# Reading the interface of a minibinder against a glutaredoxin domain

The surface this binder covers is a helix on a glutaredoxin domain-containing protein from Digenea, together with its flanking loops and the nearby N-terminus. Small and aromatic side chains fill the middle of the patch, and positive charges lie around the rim.

Target sequence: MRTADFIEAKLKQRPVLLISKEGCPVCKAIEGILSNYKLNSKRPDNYEVLYIESRKDCGVIETYLWHKLIYRNRQVPHLFVDGSHVGGAKEIQLLHDSGNLGPILQNAGKKYVPLLKPALKGSCY

The starting design, a helical minibinder of 65 residues: MSEDELREEMYEIALEMVKNVLKKTKSKKAKRMAREYIKYLKANRKTFDLQEFFDFFDKLMAEVQ

In silico complex, binder last:
Amino acid sequence: MRTADFIEAKLKQRPVLLISKEGCPVCKAIEGILSNYKLNSKRPDNYEVLYIESRKDCGVIETYLWHKLIYRNRQVPHLFVDGSHVGGAKEIQLLHDSGNLGPILQNAGKKYVPLLKPALKGSCY
Amino acid sequence: MSEDELREEMYEIALEMVKNVLKKTKSKKAKRMAREYIKYLKANRKTFDLQEFFDFFDKLMAEVQ
Repeated sequence: MRTADFIEAKLKQRPVLLISKEGCPVCKAIEGILSNYKLNSKRPDNYEVLYIESRKDCGVIETYLWHKLIYRNRQVPHLFVDGSHVGGAKEIQLLHDSGNLGPILQNAGKKYVPLLKPALKGSCY
Repeated sequence: MSEDELREEMYEIALEMVKNVLKKTKSKKAKRMAREYIKYLKANRKTFDLQEFFDFFDKLMAEVQ
């Protein structure tokens, strides 16, 4: 399996995915923040931390993500929610401190099954 | 995955990244840098080095920003 396919499969399977390194203190701090949200209490596979530091394909993962993020940031951690990049350590910390991280995480993994087309649905992002 | 397969995948992604910058940039210097590096990557495919690519790409993006 190619690394790009592996990463995309993880993004599809995990409503909340954190790309992290075991030896990264900043990554561990962000993992601590995320633990406050009990992300696996409702669904045991809702949240995964993917550790890349010891993987043989670590370099490929980092290069692929840098490409995917349009060259903005190579450095772990990276938080993805429903396949979309939320941010790195700075952005996650700011969202947490402002009280905006919880709503993002609580909406992760919601399925949309439209039975009707209410007028308000056209305003969703 | 073997080291050769990993190197090939990194090479493919790196090549695409440089080609994308070449297509989008309006900088004549960045265009020249990108074209020359694409030739270099293709000629040195079997010895692709990730840190060398990272150093180059940082310089390229500094030129286009």

The binder meets the target with helices 1 and 3. Each round alters the running best, initially this starting design, and is compared with it. Every effect described here rests on a calculated assessment of a predicted interface, so neither structures nor outcomes are measured.

## Round 1: E9K

Binder E9, in helix 1, lies against target R2, T3 and V60, and hydrogen bonds to the T3 side chain and the backbone of T3 and A4. What happens when its charge is reversed?

Predicted binding is weaker, and the binder can no longer be placed with confidence. Lysine cannot accept hydrogen bonds from backbone amides as glutamate can, and target R2 probably repels it.

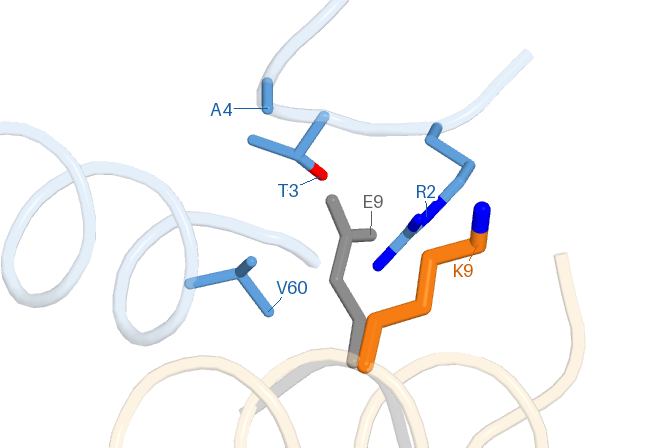
E9K laid onto the earlier pose, with the old side chain gray, the new one orange and target R2, T3, A4 and V60 blue. Dashes in these pictures mark polar contacts in a single prediction; only those that persist from model to model count as bonds in the text.

## Round 2: E9P/E12K/M17I

Along helix 1, E9 holds the target's N-terminal segment, E12 forms a salt bridge with target R2, and M17 rests against target W66, H67 and Y71. How does the design fare with proline, lysine and isoleucine in their places?

The calculation disfavors the combination and finds no reliable binding arrangement. Proline may disturb the helix, lysine may repel R2, and isoleucine may lack methionine's reach, but their effects cannot be separated.

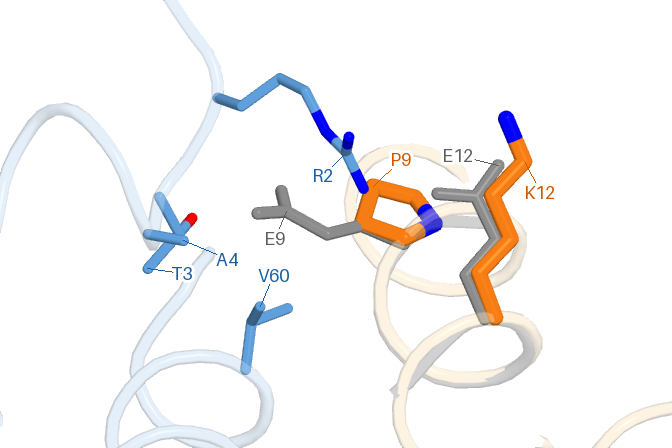
E9P and E12K overlaid on the earlier pose, near target R2, T3, A4 and V60.

## Round 3: N20K

Binder N20, farther along helix 1, only grazes target H67 and Y71. What does the longer lysine do here?

Predicted affinity stays about the same, and N20 is retained. K20 does settle against H67, but the contact may only repay the cost of ordering a flexible side chain.

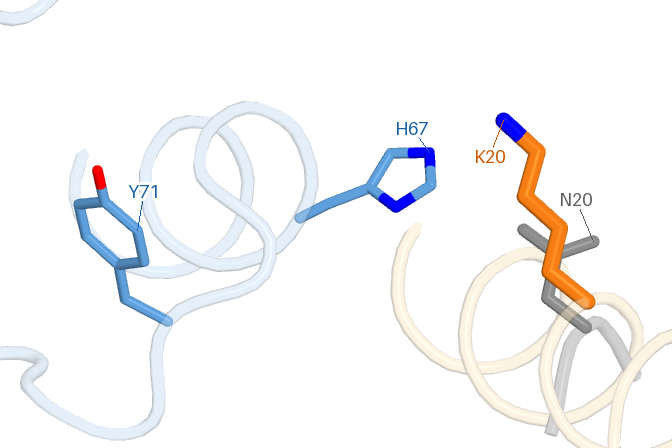
N20K beside target H67 and Y71.

## Round 4: F57A

In helix 3, binder F57 leans on target W66 and Y71. What follows from trimming it to alanine?

The modelled interface is about as good as before, and the change is not kept. A57 still touches W66 but loses Y71, which suggests that the ring contributes little net benefit.

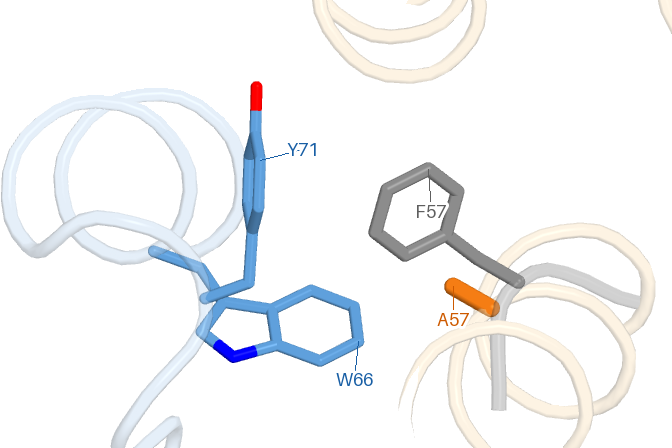
F57A beside target W66 and Y71.

## Round 5: F57W

And if that same phenylalanine, facing target W66 and Y71, becomes tryptophan?

Predicted affinity decreases sharply, leaving the binder's placement uncertain. Since both alanine and phenylalanine are tolerated, the likely explanation is a size limit that the double ring exceeds.

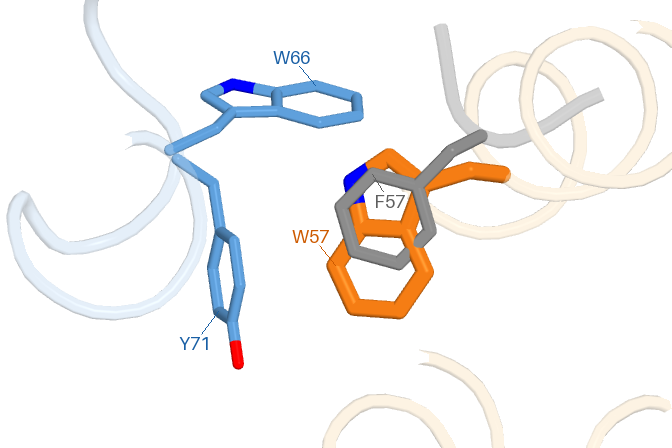
F57W with target W66 and Y71.

## Round 6: L6G/I13E/F54Y

In helix 1, binder L6 contacts target K56, D57 and V60, while I13 contacts target T63, Y64 and H67. In helix 3, F54 meets target W66 and R74. What do glycine, glutamate and tyrosine at these positions do together?

They are predicted to impair binding severely, and no dependable pose emerges. Glycine removes packing and can loosen a helix, while glutamate brings charge into a hydrophobic contact. Either could matter, but this round cannot judge any change individually.

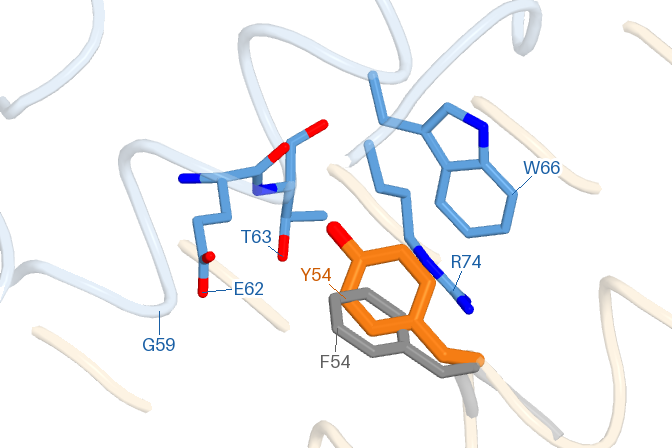
F54Y overlaid on the earlier pose, among target G59, E62, T63, W66 and R74.

## Round 7: L6I

Binder L6 sits against target K56, D57 and V60. Does it matter if leucine becomes its isomer, isoleucine?

Predicted affinity increases, and L6I joins the running best. I6 touches the same residues, so the contacts do not explain the gain. Branching nearer the backbone may simply fit this surface more closely.

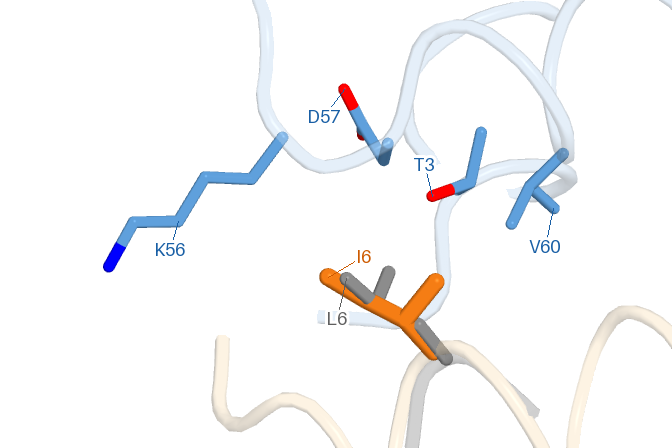
L6I near target T3, K56, D57 and V60.

## Round 8: I13F

In the running best, binder I13 nestles against target T63 and Y64. How does an aromatic ring fare there?

The modelled interface deteriorates greatly, and the binding arrangement becomes uncertain. Phenylalanine is also hydrophobic, so the trouble is probably its size and shape. I13 stays.

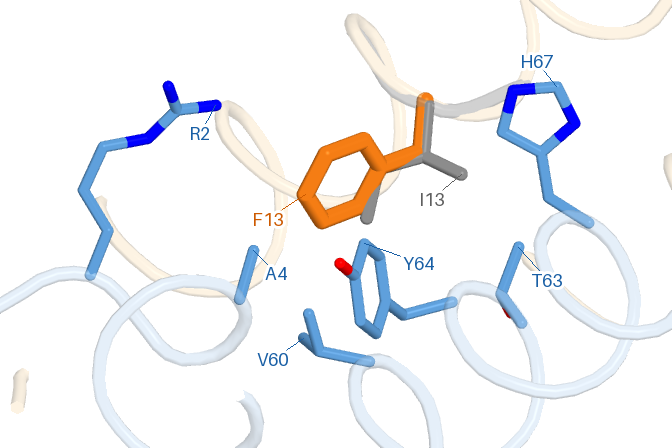
I13F laid onto the earlier pose, with target residues including V60, T63, Y64 and H67.

## Round 9: M61L

Binder M61, near the end of helix 3, touches target Y71. What comes of exchanging it for leucine?

Predicted binding is stronger, and the change is carried forward. L61 keeps Y71 and also reaches target W66. A branched, less flexible side chain plausibly fits these rings with less freedom to lose on binding.

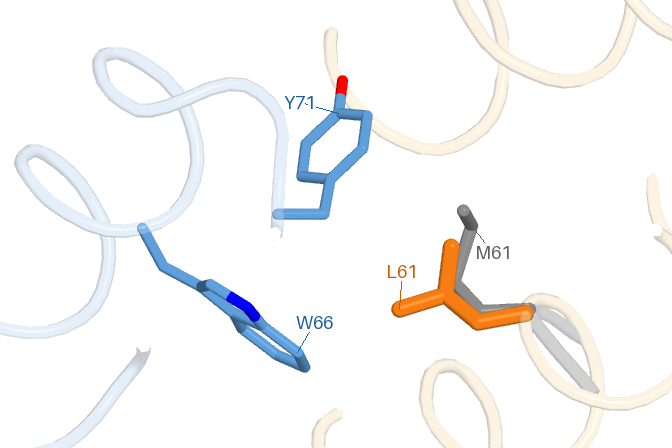
M61L beside target W66 and Y71.

## Round 10: F54Y

Binder F54 rests on target W66 and R74. What does tyrosine do when it is the only change?

The modelled interface improves, and Y54 enters the running best. It preserves the old contacts while touching target T63 and hydrogen bonding to it, so the added hydroxyl probably pays off by finding a partner. The loss in round 6 therefore more likely comes from the accompanying changes, although the background differs.

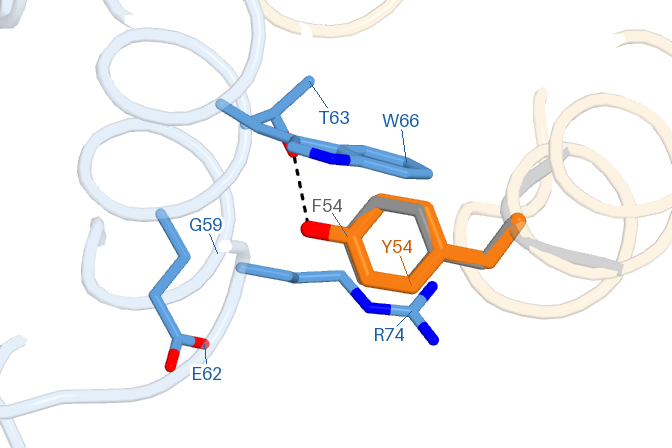
F54Y among target G59, E62, T63, W66 and R74.

## Round 11: D55A

Binder D55, in helix 3, has no consistent contact with the target. Does alanine make a difference?

Predicted binding is essentially unchanged, and the running best stands. A55 has no lasting target partner either, which may be why. Elsewhere, binder I6 loses its contact with target V60.

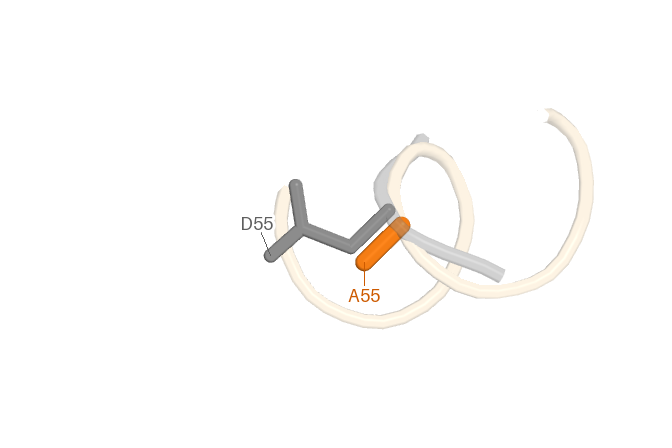
D55A, with no target residue near enough to be drawn.

## Round 12: E3D

Binder E3, at the start of helix 1, also lacks a regular partner on the target. What if it is shortened to aspartate?

The calculation shows no real preference, so the change is set aside. D3 forms a salt bridge with target K56, and the backbone of binder M1 hydrogen bonds to the same lysine. Competition from water may make these peripheral bonds worth little.

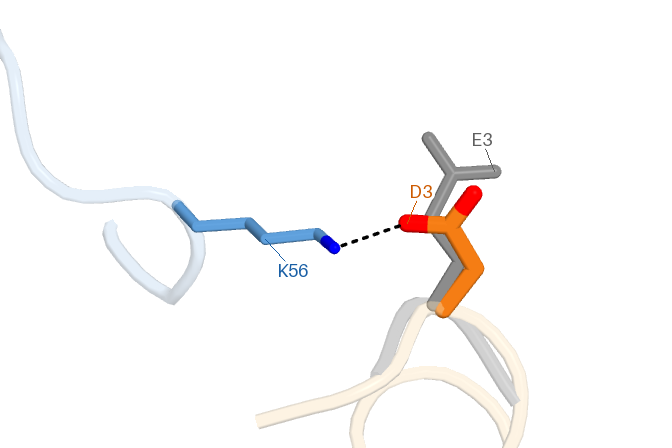
E3D beside target K56.

## Round 13: E3D/M10A/D55A

Binder M10, in helix 1, covers target G59 and V60, whereas E3 and D55 make no steady contacts. What happens when M10A is combined with E3D and D55A?

The calculation favors the combination, and all three changes are carried forward. D3 again pairs with target K56, A10 only brushes V60, and A55 remains unengaged. Binder L50 gains target T63, while I6 loses V60.

A smaller residue at position 10 may let the helices settle differently against the target. Although the other changes are neutral singly, M10A is never tested alone, so the credit belongs to the set.

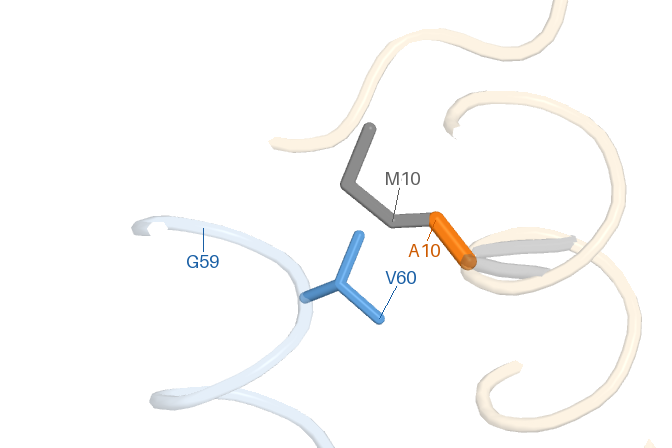
M10A facing target G59 and V60.

## Round 14: I13Q

Binder I13 still lies against target T63 and Y64. How does the polar but uncharged glutamine compare?

Predicted binding is far weaker, so isoleucine remains. Q13 keeps those neighbors and hydrogen bonds to target H67, and binder E9 gains a hydrogen bond to target T3. However, binder L50 and Y54 both lose their packing against T63. The new bonds apparently cannot offset looser packing and the cost of burying an amide.

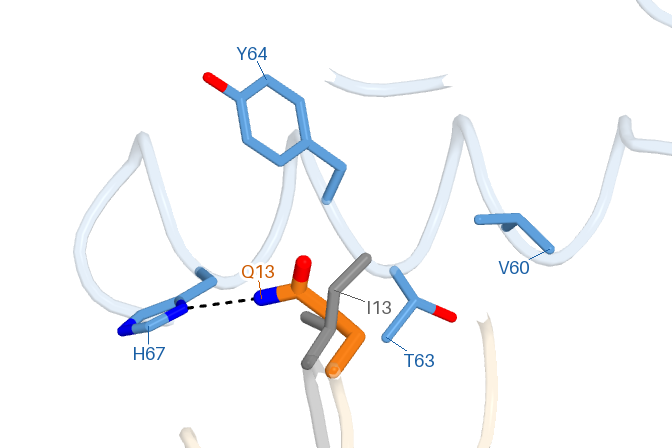
I13Q among target V60, T63, Y64 and H67.

## Round 15: D58M

Binder D58, in helix 3, forms a salt bridge with target R74. What is the effect of a hydrophobic methionine here?

Predicted affinity decreases, and D58 is retained. M58 gives up the salt bridge to lie against target W66. Binder I13 gains target H67, while Y54 gains a hydrogen bond to the backbone of target G59 and loses its packing with T63. The charge pair seems more valuable than the contacts that replace it.

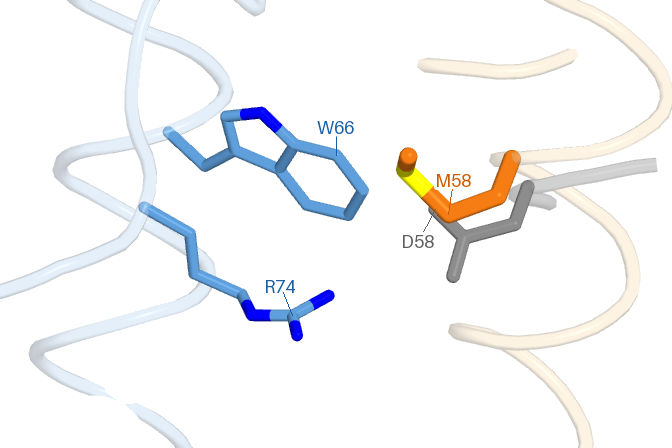
D58M beside target W66 and R74.

## Round 16: F53D

Binder F53, in helix 3, makes only glancing contact with target T63. How does the design respond to aspartate?

The change is predicted to impair binding greatly and is dropped. D53 has no stable target contact, binder L50 and Y54 lose their packing with T63, and F57 parts from target Y71. Hydrogen bonds appear from binder E9 to target T3 and from Y54 to the backbone of target G59. F53 may support the binder's own core, holding its neighbors in position.

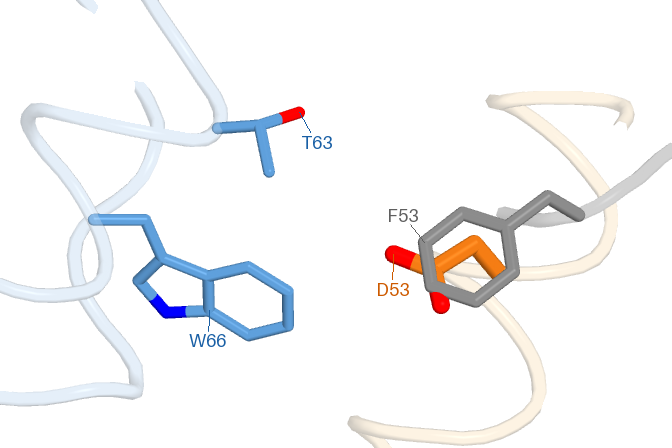
F53D near target T63 and W66.

## The overall best: E3D/L6I/M10A/F54Y/D55A/M61L

The design from round 13 is the overall best: MSDDEIREEAYEIALEMVKNVLKKTKSKKAKRMAREYIKYLKANRKTFDLQEFYAFFDKLLAEVQ

Its predicted binding is far stronger than that of the starting design, and its interface is modelled with confidence.

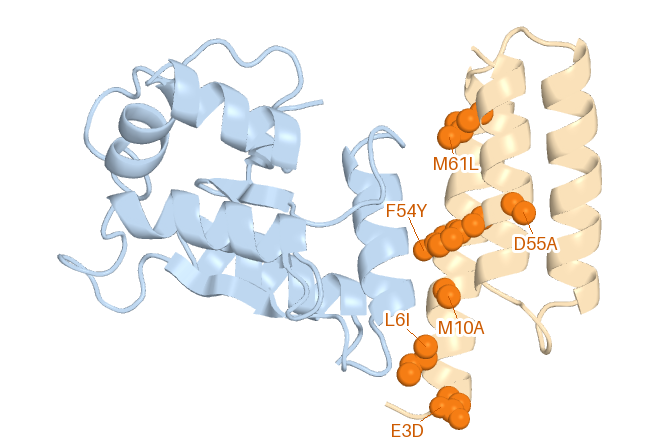
The whole final complex, with the target pale blue, the binder pale orange and side chains that differ from the start as orange spheres.

## What this target wants from a binder

In the middle of the patch, the predictions favor hydrophobic side chains of well-matched size. Binder I13 lies against target T63 and Y64, L50 covers target G59 and T63, and M17 and L61 meet target W66 and Y71. Tyrosine is preferred at binder position 54, where it combines packing with a hydrogen bond to T63.

At the rim, the favored design places E9 against the target's N-terminal backbone, D58 opposite target R74, E12 opposite target R2, and I6 beside target K56. Binder D3, A10 and A55 are supported only as a group.

The predictions argue against lysine at binder position 9, phenylalanine or glutamine at 13, aspartate at 53, tryptophan at 57 and methionine at 58. Across these variants, they appear to reward close fit and complementary charge more consistently than an extra contact.